# Reading a nanobody interface with ThiS, mutation by mutation

The target is the sulfur carrier protein ThiS from Burkholderiales: MNITIHFDEKTLQVPAGTTLAALLEAQRRTPESVATALNGLFVPREARPDTVLGHGDQILLFKPIVGG

The starting binder is a 119-residue nanobody: QVQLQESGGGLVQAGGSLRLSCAASGYTVSNDENGWYRQAPGKEREFVAAIFRFGTTNYADSVKGRFTISRDNAKNTVYLQMNSLKPEDTAVYYCAASVVEDGDRTTYWGQGTQVTVSS

Predicted complex (target, then binder):
Amino acid sequence: MNITIHFDEKTLQVPAGTTLAALLEAQRRTPESVATALNGLFVPREARPDTVLGHGDQILLFKPIVGG
Amino acid sequence: QVQLQESGGGLVQAGGSLRLSCAASGYTVSNDENGWYRQAPGKEREFVAAIFRFGTTNYADSVKGRFTISRDNAKNTVYLQMNSLKPEDTAVYYCAASVVEDGDRTTYWGQGTQVTVSS
């Protein structure tokens, strides 16, 4: 079963159970190169493998915060 | 079914501390994302803090260093320790849980607890 998600401005179909970490890998983004938010909530790199995506989720990518 | 109940709000002077609690039923806090949000009069609801399954935390810049989110799995409860409170922290605080089942995400909200910080 596929779910529909929003990856920045793109709409993608991915299998149910896809994690944020797996999505970034499939989109050829290195974990360190981006900061991520899911539905407005920052998801730290370490939490991505355990962050399951759901239908209609909005993922935003932006520059990592440098130095704080 | 899933119920989240906040407690611990109140009136406090600037510089003071409060600890908010979010007791969960019908949901196991250790399995998914839990968070705190707040809404001041005339403003949109904003993110405050989140704790993820393995204990990773994230904070809004405005509260970083002053607020600490934590979880007690034995009590099925999420906490927000708020230190060095400022009048700008005055808001209704909501706890939230985000659960994905069979590909569908459902977000559960508590009823909110008022925090008022006087100068």

The site consists mostly of target loops, plus a helical stretch at E46 and A47. Numbering is sequential along each chain, with no antibody scheme. The binder's framework F47 rests on target L41, while its CDR2 loop covers target F42, P44, A47 and D50. Its CDR3 loop reaches target V52, H55 and D57.

All structures here, and the binding outcomes drawn from them, are computed rather than measured. Each mutant is compared with its parent, the best design so far.

## T to W at position 56

Q: Is there any binding benefit from T to W at position 56, in CDR2?

A: None; it is a predicted liability. The parent's T56 sits against target A47, whereas the mutant has no reliable modelled placement. Tryptophan may be too bulky beside the helix. T56 stays.

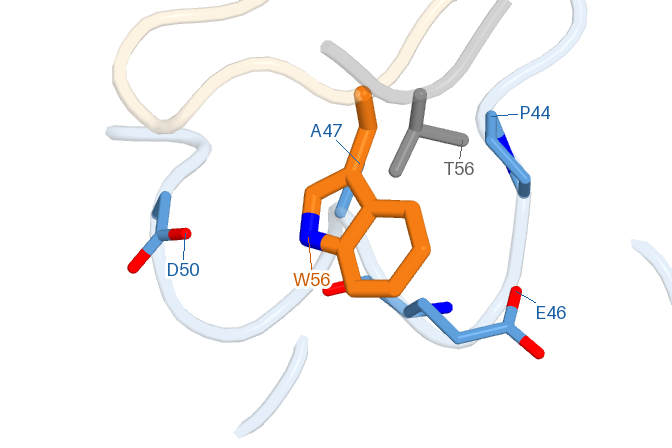
T to W at position 56, with the old side chain gray, the new one orange, and target P44, E46, A47 and D50 blue. Each close-up shows one of several predicted models, with close polar atoms joined by dashes; only those that persist from model to model count as bonds in the text.

## E to I at position 33

Q: Would E to I at position 33, in CDR1, hurt how this binder sticks?

A: No, it is predicted to help greatly. E33 only grazes target L41, while I33 packs against it. A hydrophobic side chain probably suits that leucine better than a charged one does. This mutant becomes the parent.

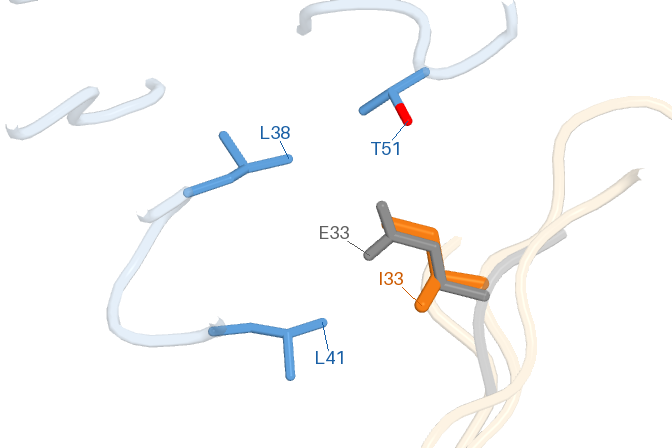
E to I at position 33, with target L38, L41 and T51.

## F to L at position 52 and V to L at position 100

Q: I am considering a mutant with both F to L at position 52 (CDR2) and V to L at position 100 (CDR3). Does it bind the target better or worse than the parent?

A: Far worse, by prediction. In the parent, F52 lies against target L41, V43, P44 and A47, and V100 against target V52, L53 and G54. The mutant cannot be placed with confidence, and this pair alone cannot show which mutation is responsible. Neither is kept.

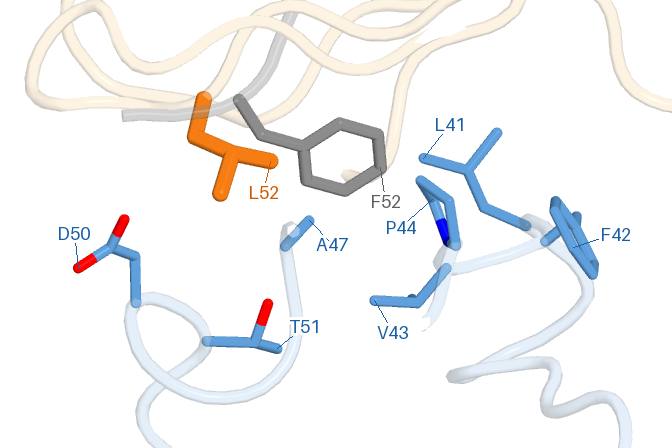
F to L at position 52, with target L41, V43, P44 and A47.

## G to A at position 103

Q: Does binding gain anything from G to A at position 103, in CDR3?

A: No, it is a large predicted liability. G103 forms a backbone-to-backbone hydrogen bond with target H55, and the mutant has no dependable pose. Alanine has the backbone groups to make the same bond, so the contacts do not explain the loss. G103 stays.

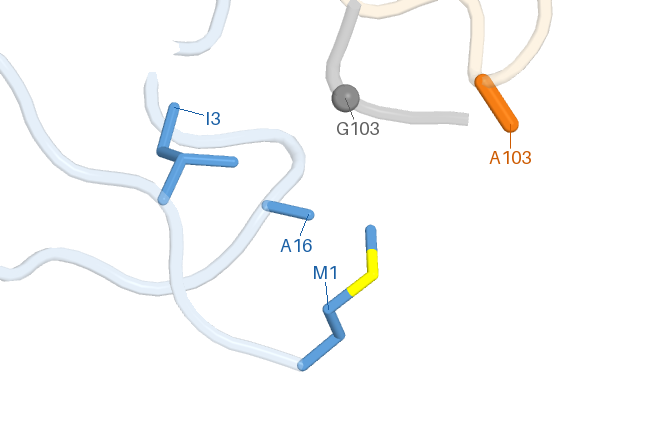
G to A at position 103, laid onto the parent's pose, with target M1, I3 and A16.

## N to T at position 58 and D to L at position 102

Q: Would N to T at position 58 (CDR2), together with D to L at position 102 (CDR3), hurt binding?

A: No, the pair is expected to help. N58 contacts target F42 and hydrogen-bonds to its backbone, while T58 rests on target P44 instead. D102 has no consistent partner, and L102 just brushes target M1. Either mutation could supply the gain, and both carry forward.

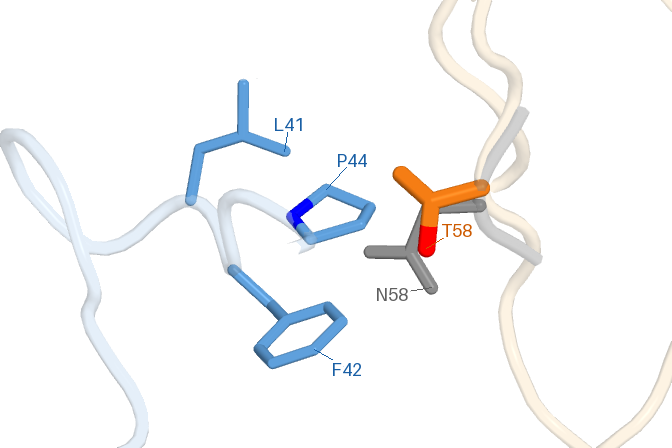
N to T at position 58, with target L41, F42 and P44.

## T to N at position 58

Q: Suppose I order the mutant with T to N at position 58. Does it bind better or worse than the parent?

A: Worse; predicted binding drops. N58 touches target F42 and P44, where T58 packs only on P44, so more contact need not be better. Because L102 remains, this reversal isolates a benefit from threonine, perhaps from its compact, branched shape. T58 stays.

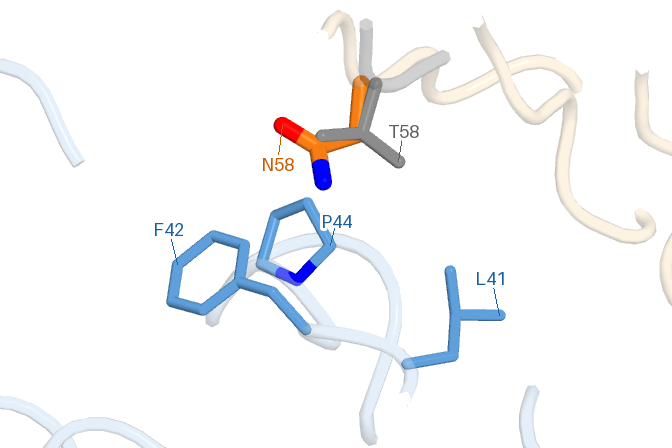
T to N at position 58, with target L41, F42 and P44.

## F to Y at position 52 and T to V at position 58

Q: Any benefit from F to Y at position 52 plus T to V at position 58?

A: None; predicted binding falls sharply. Y52 keeps target V43, P44 and A47 and adds a hydrogen bond to the target's F42 backbone, but loses L41. V58 touches target F42 as well as P44. The lost leucine contact may matter, though the two mutations are not separated here. The parent stands.

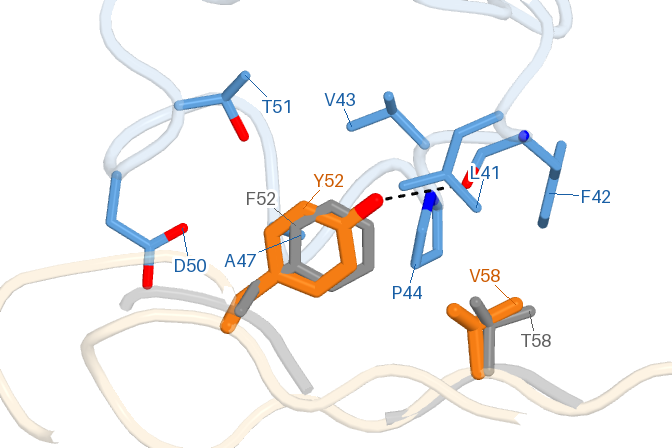
F to Y at position 52 and T to V at position 58, with target L41, F42, V43, P44 and A47.

## I to Q at position 33

Q: Would I to Q at position 33 weaken the binder's hold?

A: Yes, it is predicted to hurt. I33 packs against target L41, which Q33 hardly meets. Elsewhere, binder V100 gains contact with target V52, while binder R105 loses its packing on target D57. Since neutral glutamine also falls short, the position seems to favor hydrophobicity beyond simply shedding a charge. I33 stays.

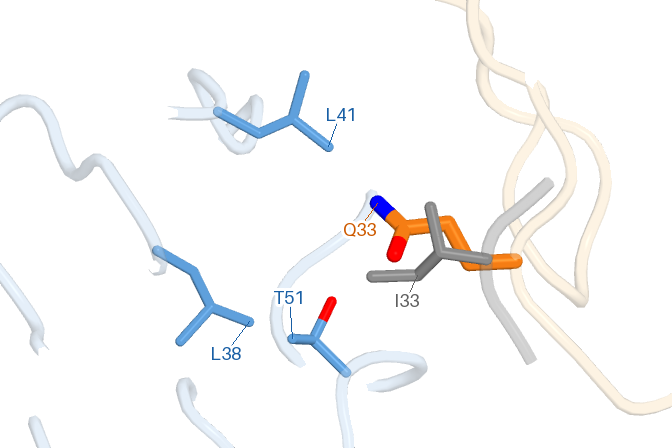
I to Q at position 33, with target L38, L41 and T51.

## R to S at position 105

Q: Is binding better or worse with R to S at position 105, in CDR3?

A: Much worse, in the prediction. R105 lies against target D57, forms a salt bridge with it, and hydrogen-bonds to the backbone of target V52. Short, uncharged serine presumably cannot replace these links, and no trustworthy pose emerges. R105 stays.

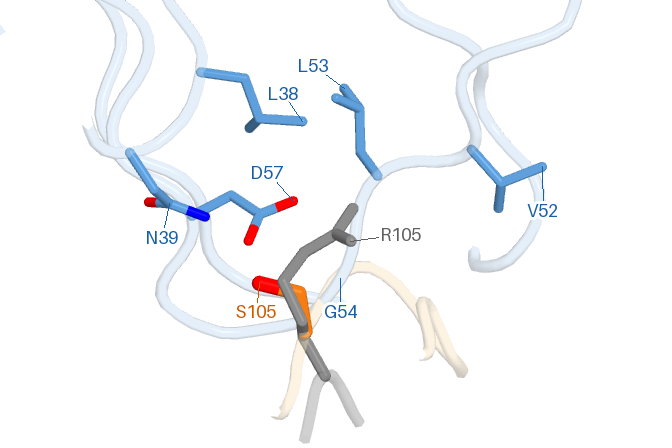
R to S at position 105, laid onto the parent's pose, with target V52 and D57.

## R to K at position 53

Q: Is anything gained from R to K at position 53, in CDR2?

A: No predicted benefit, and no harm. Both side chains rest on target D50, and binder V100 picks up target V52 in the mutant. Either long, positive residue appears acceptable beside this aspartate. The parent keeps R53.

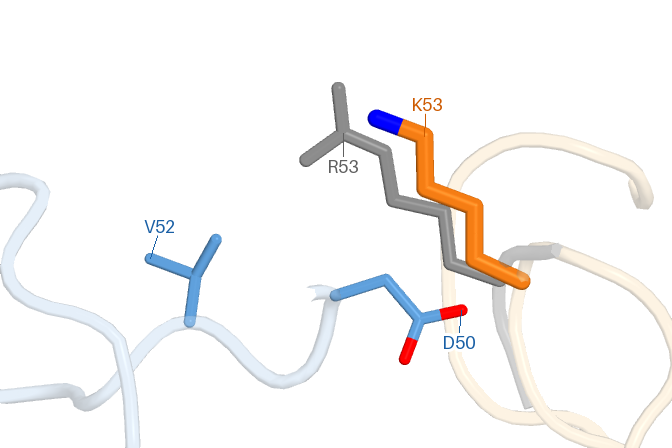
R to K at position 53, with target D50 and V52.

## F to L at position 52

Q: Would F to L at position 52 hurt on its own?

A: Yes, it is predicted to hurt badly. F52 spans target L41, V43, P44 and A47, whereas L52 leaves the binder without a convincing placement. Leucine is hydrophobic too, so this patch probably needs the ring's broad, flat shape. F52 stays.

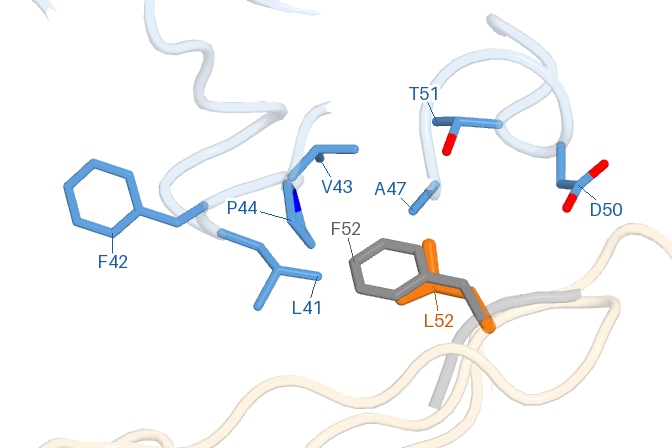
F to L at position 52, with target L41, V43, P44 and A47.

## F to Y at position 52

Q: With only F to Y at position 52, is binding better or worse?

A: Worse; modelled binding drops. Y52 retains the phenylalanine's contacts and hydrogen-bonds to the backbone of target F42. Binder T58 gains target F42, but binder A50 loses target L41. Fitting a polar hydroxyl into this patch may cost more than the new bond repays. F52 stays.

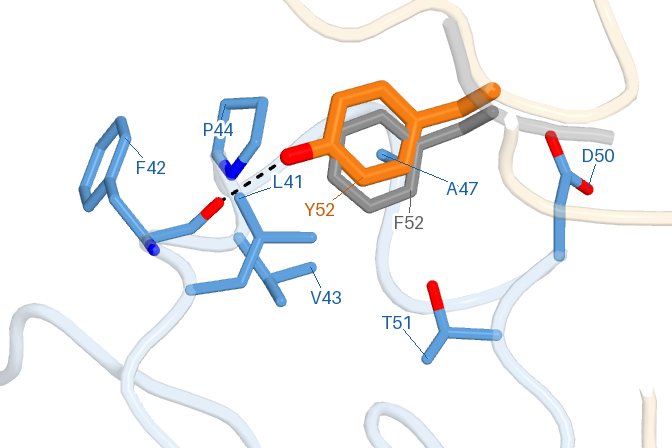
F to Y at position 52, with target L41, F42, V43, P44 and A47.

## R to Y at position 105

Q: Any binding benefit from R to Y at position 105?

A: None; it is a major predicted liability. Arginine ties the parent to target V52 and D57, while the mutant's placement is uncertain. Large tyrosine fails as small serine does, suggesting that arginine's charge and hydrogen bonding matter more than bulk. R105 stays.

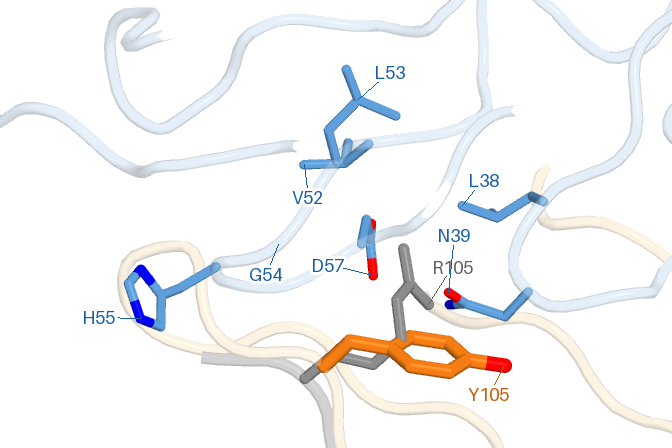
R to Y at position 105, laid onto the parent's pose, with target V52, H55 and D57.

## V to Y at position 100

Q: Would V to Y at position 100 hurt how the binder sticks?

A: Yes, a large loss is predicted. V100 sits against target G54 in this parent, and the mutant yields no reliable complex. Packing on glycine means lying close to the target's backbone, which may leave too little room for tyrosine. V100 stays.

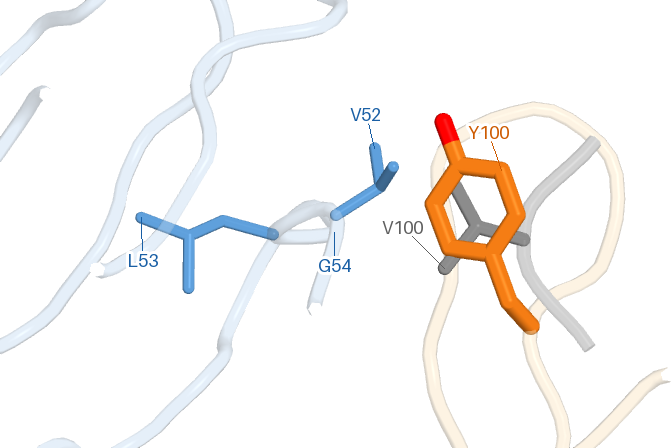
V to Y at position 100, with target V52, L53 and G54.

## T to M at position 56

Q: I am weighing T to M at position 56. Is that mutant better or worse than the parent?

A: Worse; computed binding declines. T56 contacts target P44 and A47, while M56 keeps A47 and trades P44 for E46. Together with the tryptophan result, this suggests that a small side chain fits best here. T56 stays.

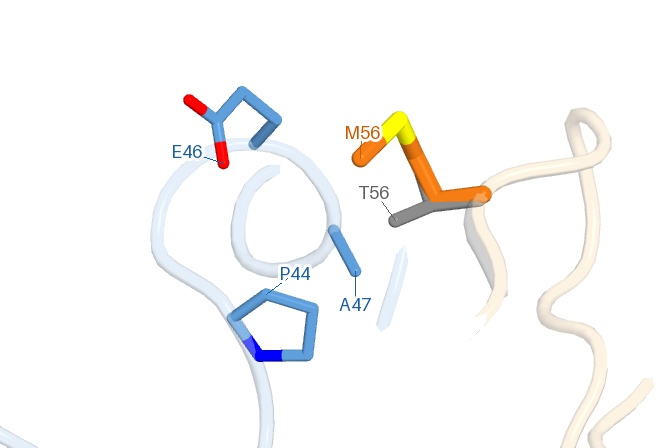
T to M at position 56, with target P44, E46 and A47.

## F to N at position 54

Q: Does binding benefit from F to N at position 54, in CDR2?

A: Yes, there is a predicted benefit. F54 leans on target D50 and hydrogen-bonds to it through the binder's backbone. N54 keeps the packing but bonds to the backbone of target E46 instead. A small polar amide plausibly suits this acidic patch better than an oily ring. This mutant becomes the parent.

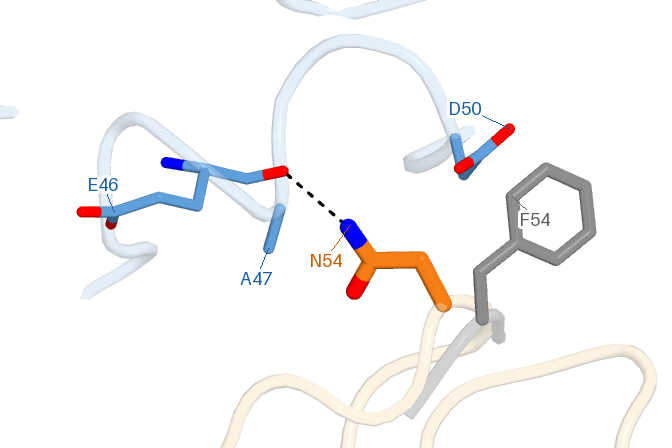
F to N at position 54, with target E46, A47 and D50.

## G to S at position 103

Q: Would G to S at position 103 harm binding?

A: Yes, the predicted harm is large. The parent's backbone bond to target H55 gives way to a complex that cannot be modelled confidently. As with alanine, the contacts offer no clear cause. G103 stays.

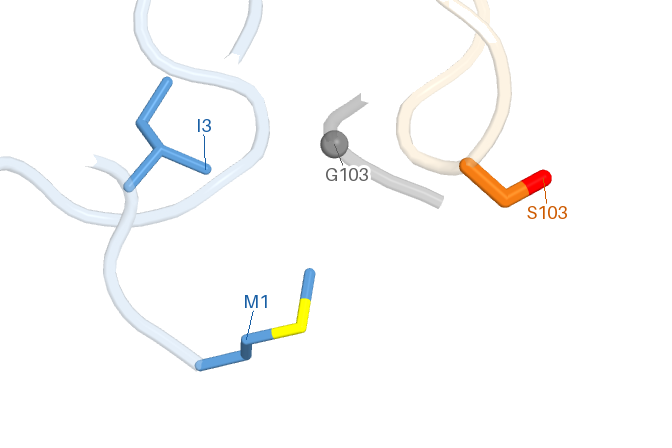
G to S at position 103, laid onto the parent's pose, with target M1 and I3.

## G to Y at position 103

Q: I am deciding whether to order the mutant with G to Y at position 103. Is it a better or a worse binder than the parent?

A: Neither; it is predicted to be about the same. Y103 preserves the backbone bond with target H55 and adds packing on target M1, I3 and A16, while binder V100 loses target L53. The position can therefore hold a side chain, and tyrosine's packing may offset a cost of replacing glycine that alanine and serine cannot. G103 stays.

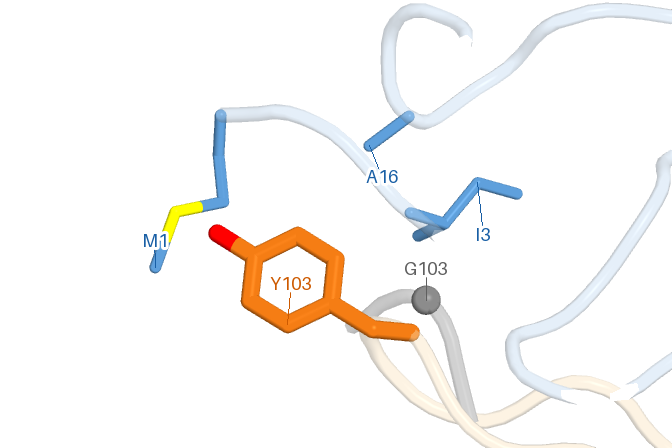
G to Y at position 103, with target M1, I3 and A16.

## T to V at position 58

Q: Any benefit from T to V at position 58 alone?

A: Neither benefit nor harm is predicted. In this parent T58 only skims target F42 and P44, while V58 packs on both. The two residues share a branched shape, which may matter more than threonine's hydroxyl. T58 stays.

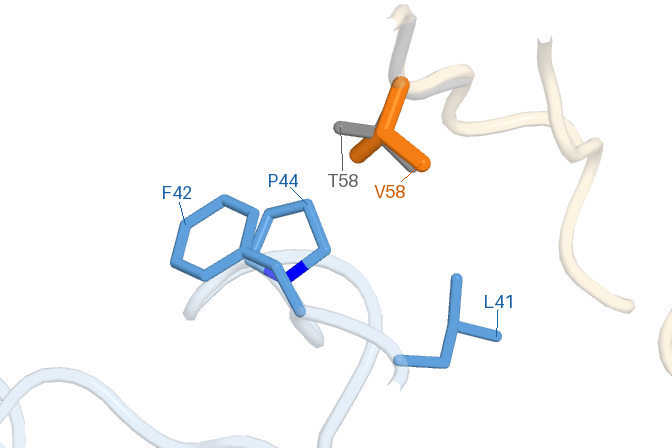
T to V at position 58, with target L41, F42 and P44.

## The final design and what ThiS wants

The best design overall is: QVQLQESGGGLVQAGGSLRLSCAASGYTVSNDINGWYRQAPGKEREFVAAIFRNGTTTYADSVKGRFTISRDNAKNTVYLQMNSLKPEDTAVYYCAASVVELGDRTTYWGQGTQVTVSS

It carries E to I at position 33, F to N at position 54, N to T at position 58 and D to L at position 102. Its modelled interface is confident, and its predicted binding is far better than the start's.

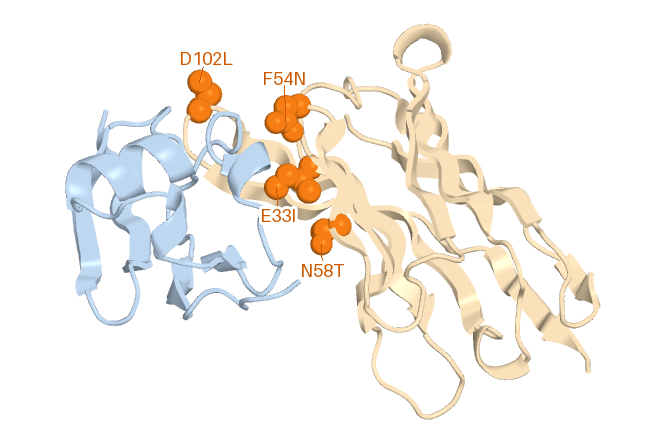
The whole final complex, with the target pale blue, the binder pale orange and the side chains that differ from the start as orange spheres.

The predictions favor hydrophobic cover for target L41, V43, P44 and A47, centered on binder F52, with binder F47 and A50 also meeting that leucine. In CDR3 they favor compact V100 along target V52 to G54, a backbone bond from position 103 to target H55, and positive R105 linking target V52 and D57.

Around these anchors, they prefer polar N54 by target E46 and D50, small T56, and either arginine or lysine at position 53. They also favor hydrophobic I33 and threonine or valine at position 58, although neither position makes a firm contact in the final model. The contribution of binder L102 is never isolated.

On the binder, the predictions argue against leucine or tyrosine at 52, glutamate or glutamine at 33, large side chains at 56, asparagine at 58, tyrosine at 100, and serine or tyrosine at 105. At 103, they accept glycine or tyrosine but strongly disfavor alanine and serine.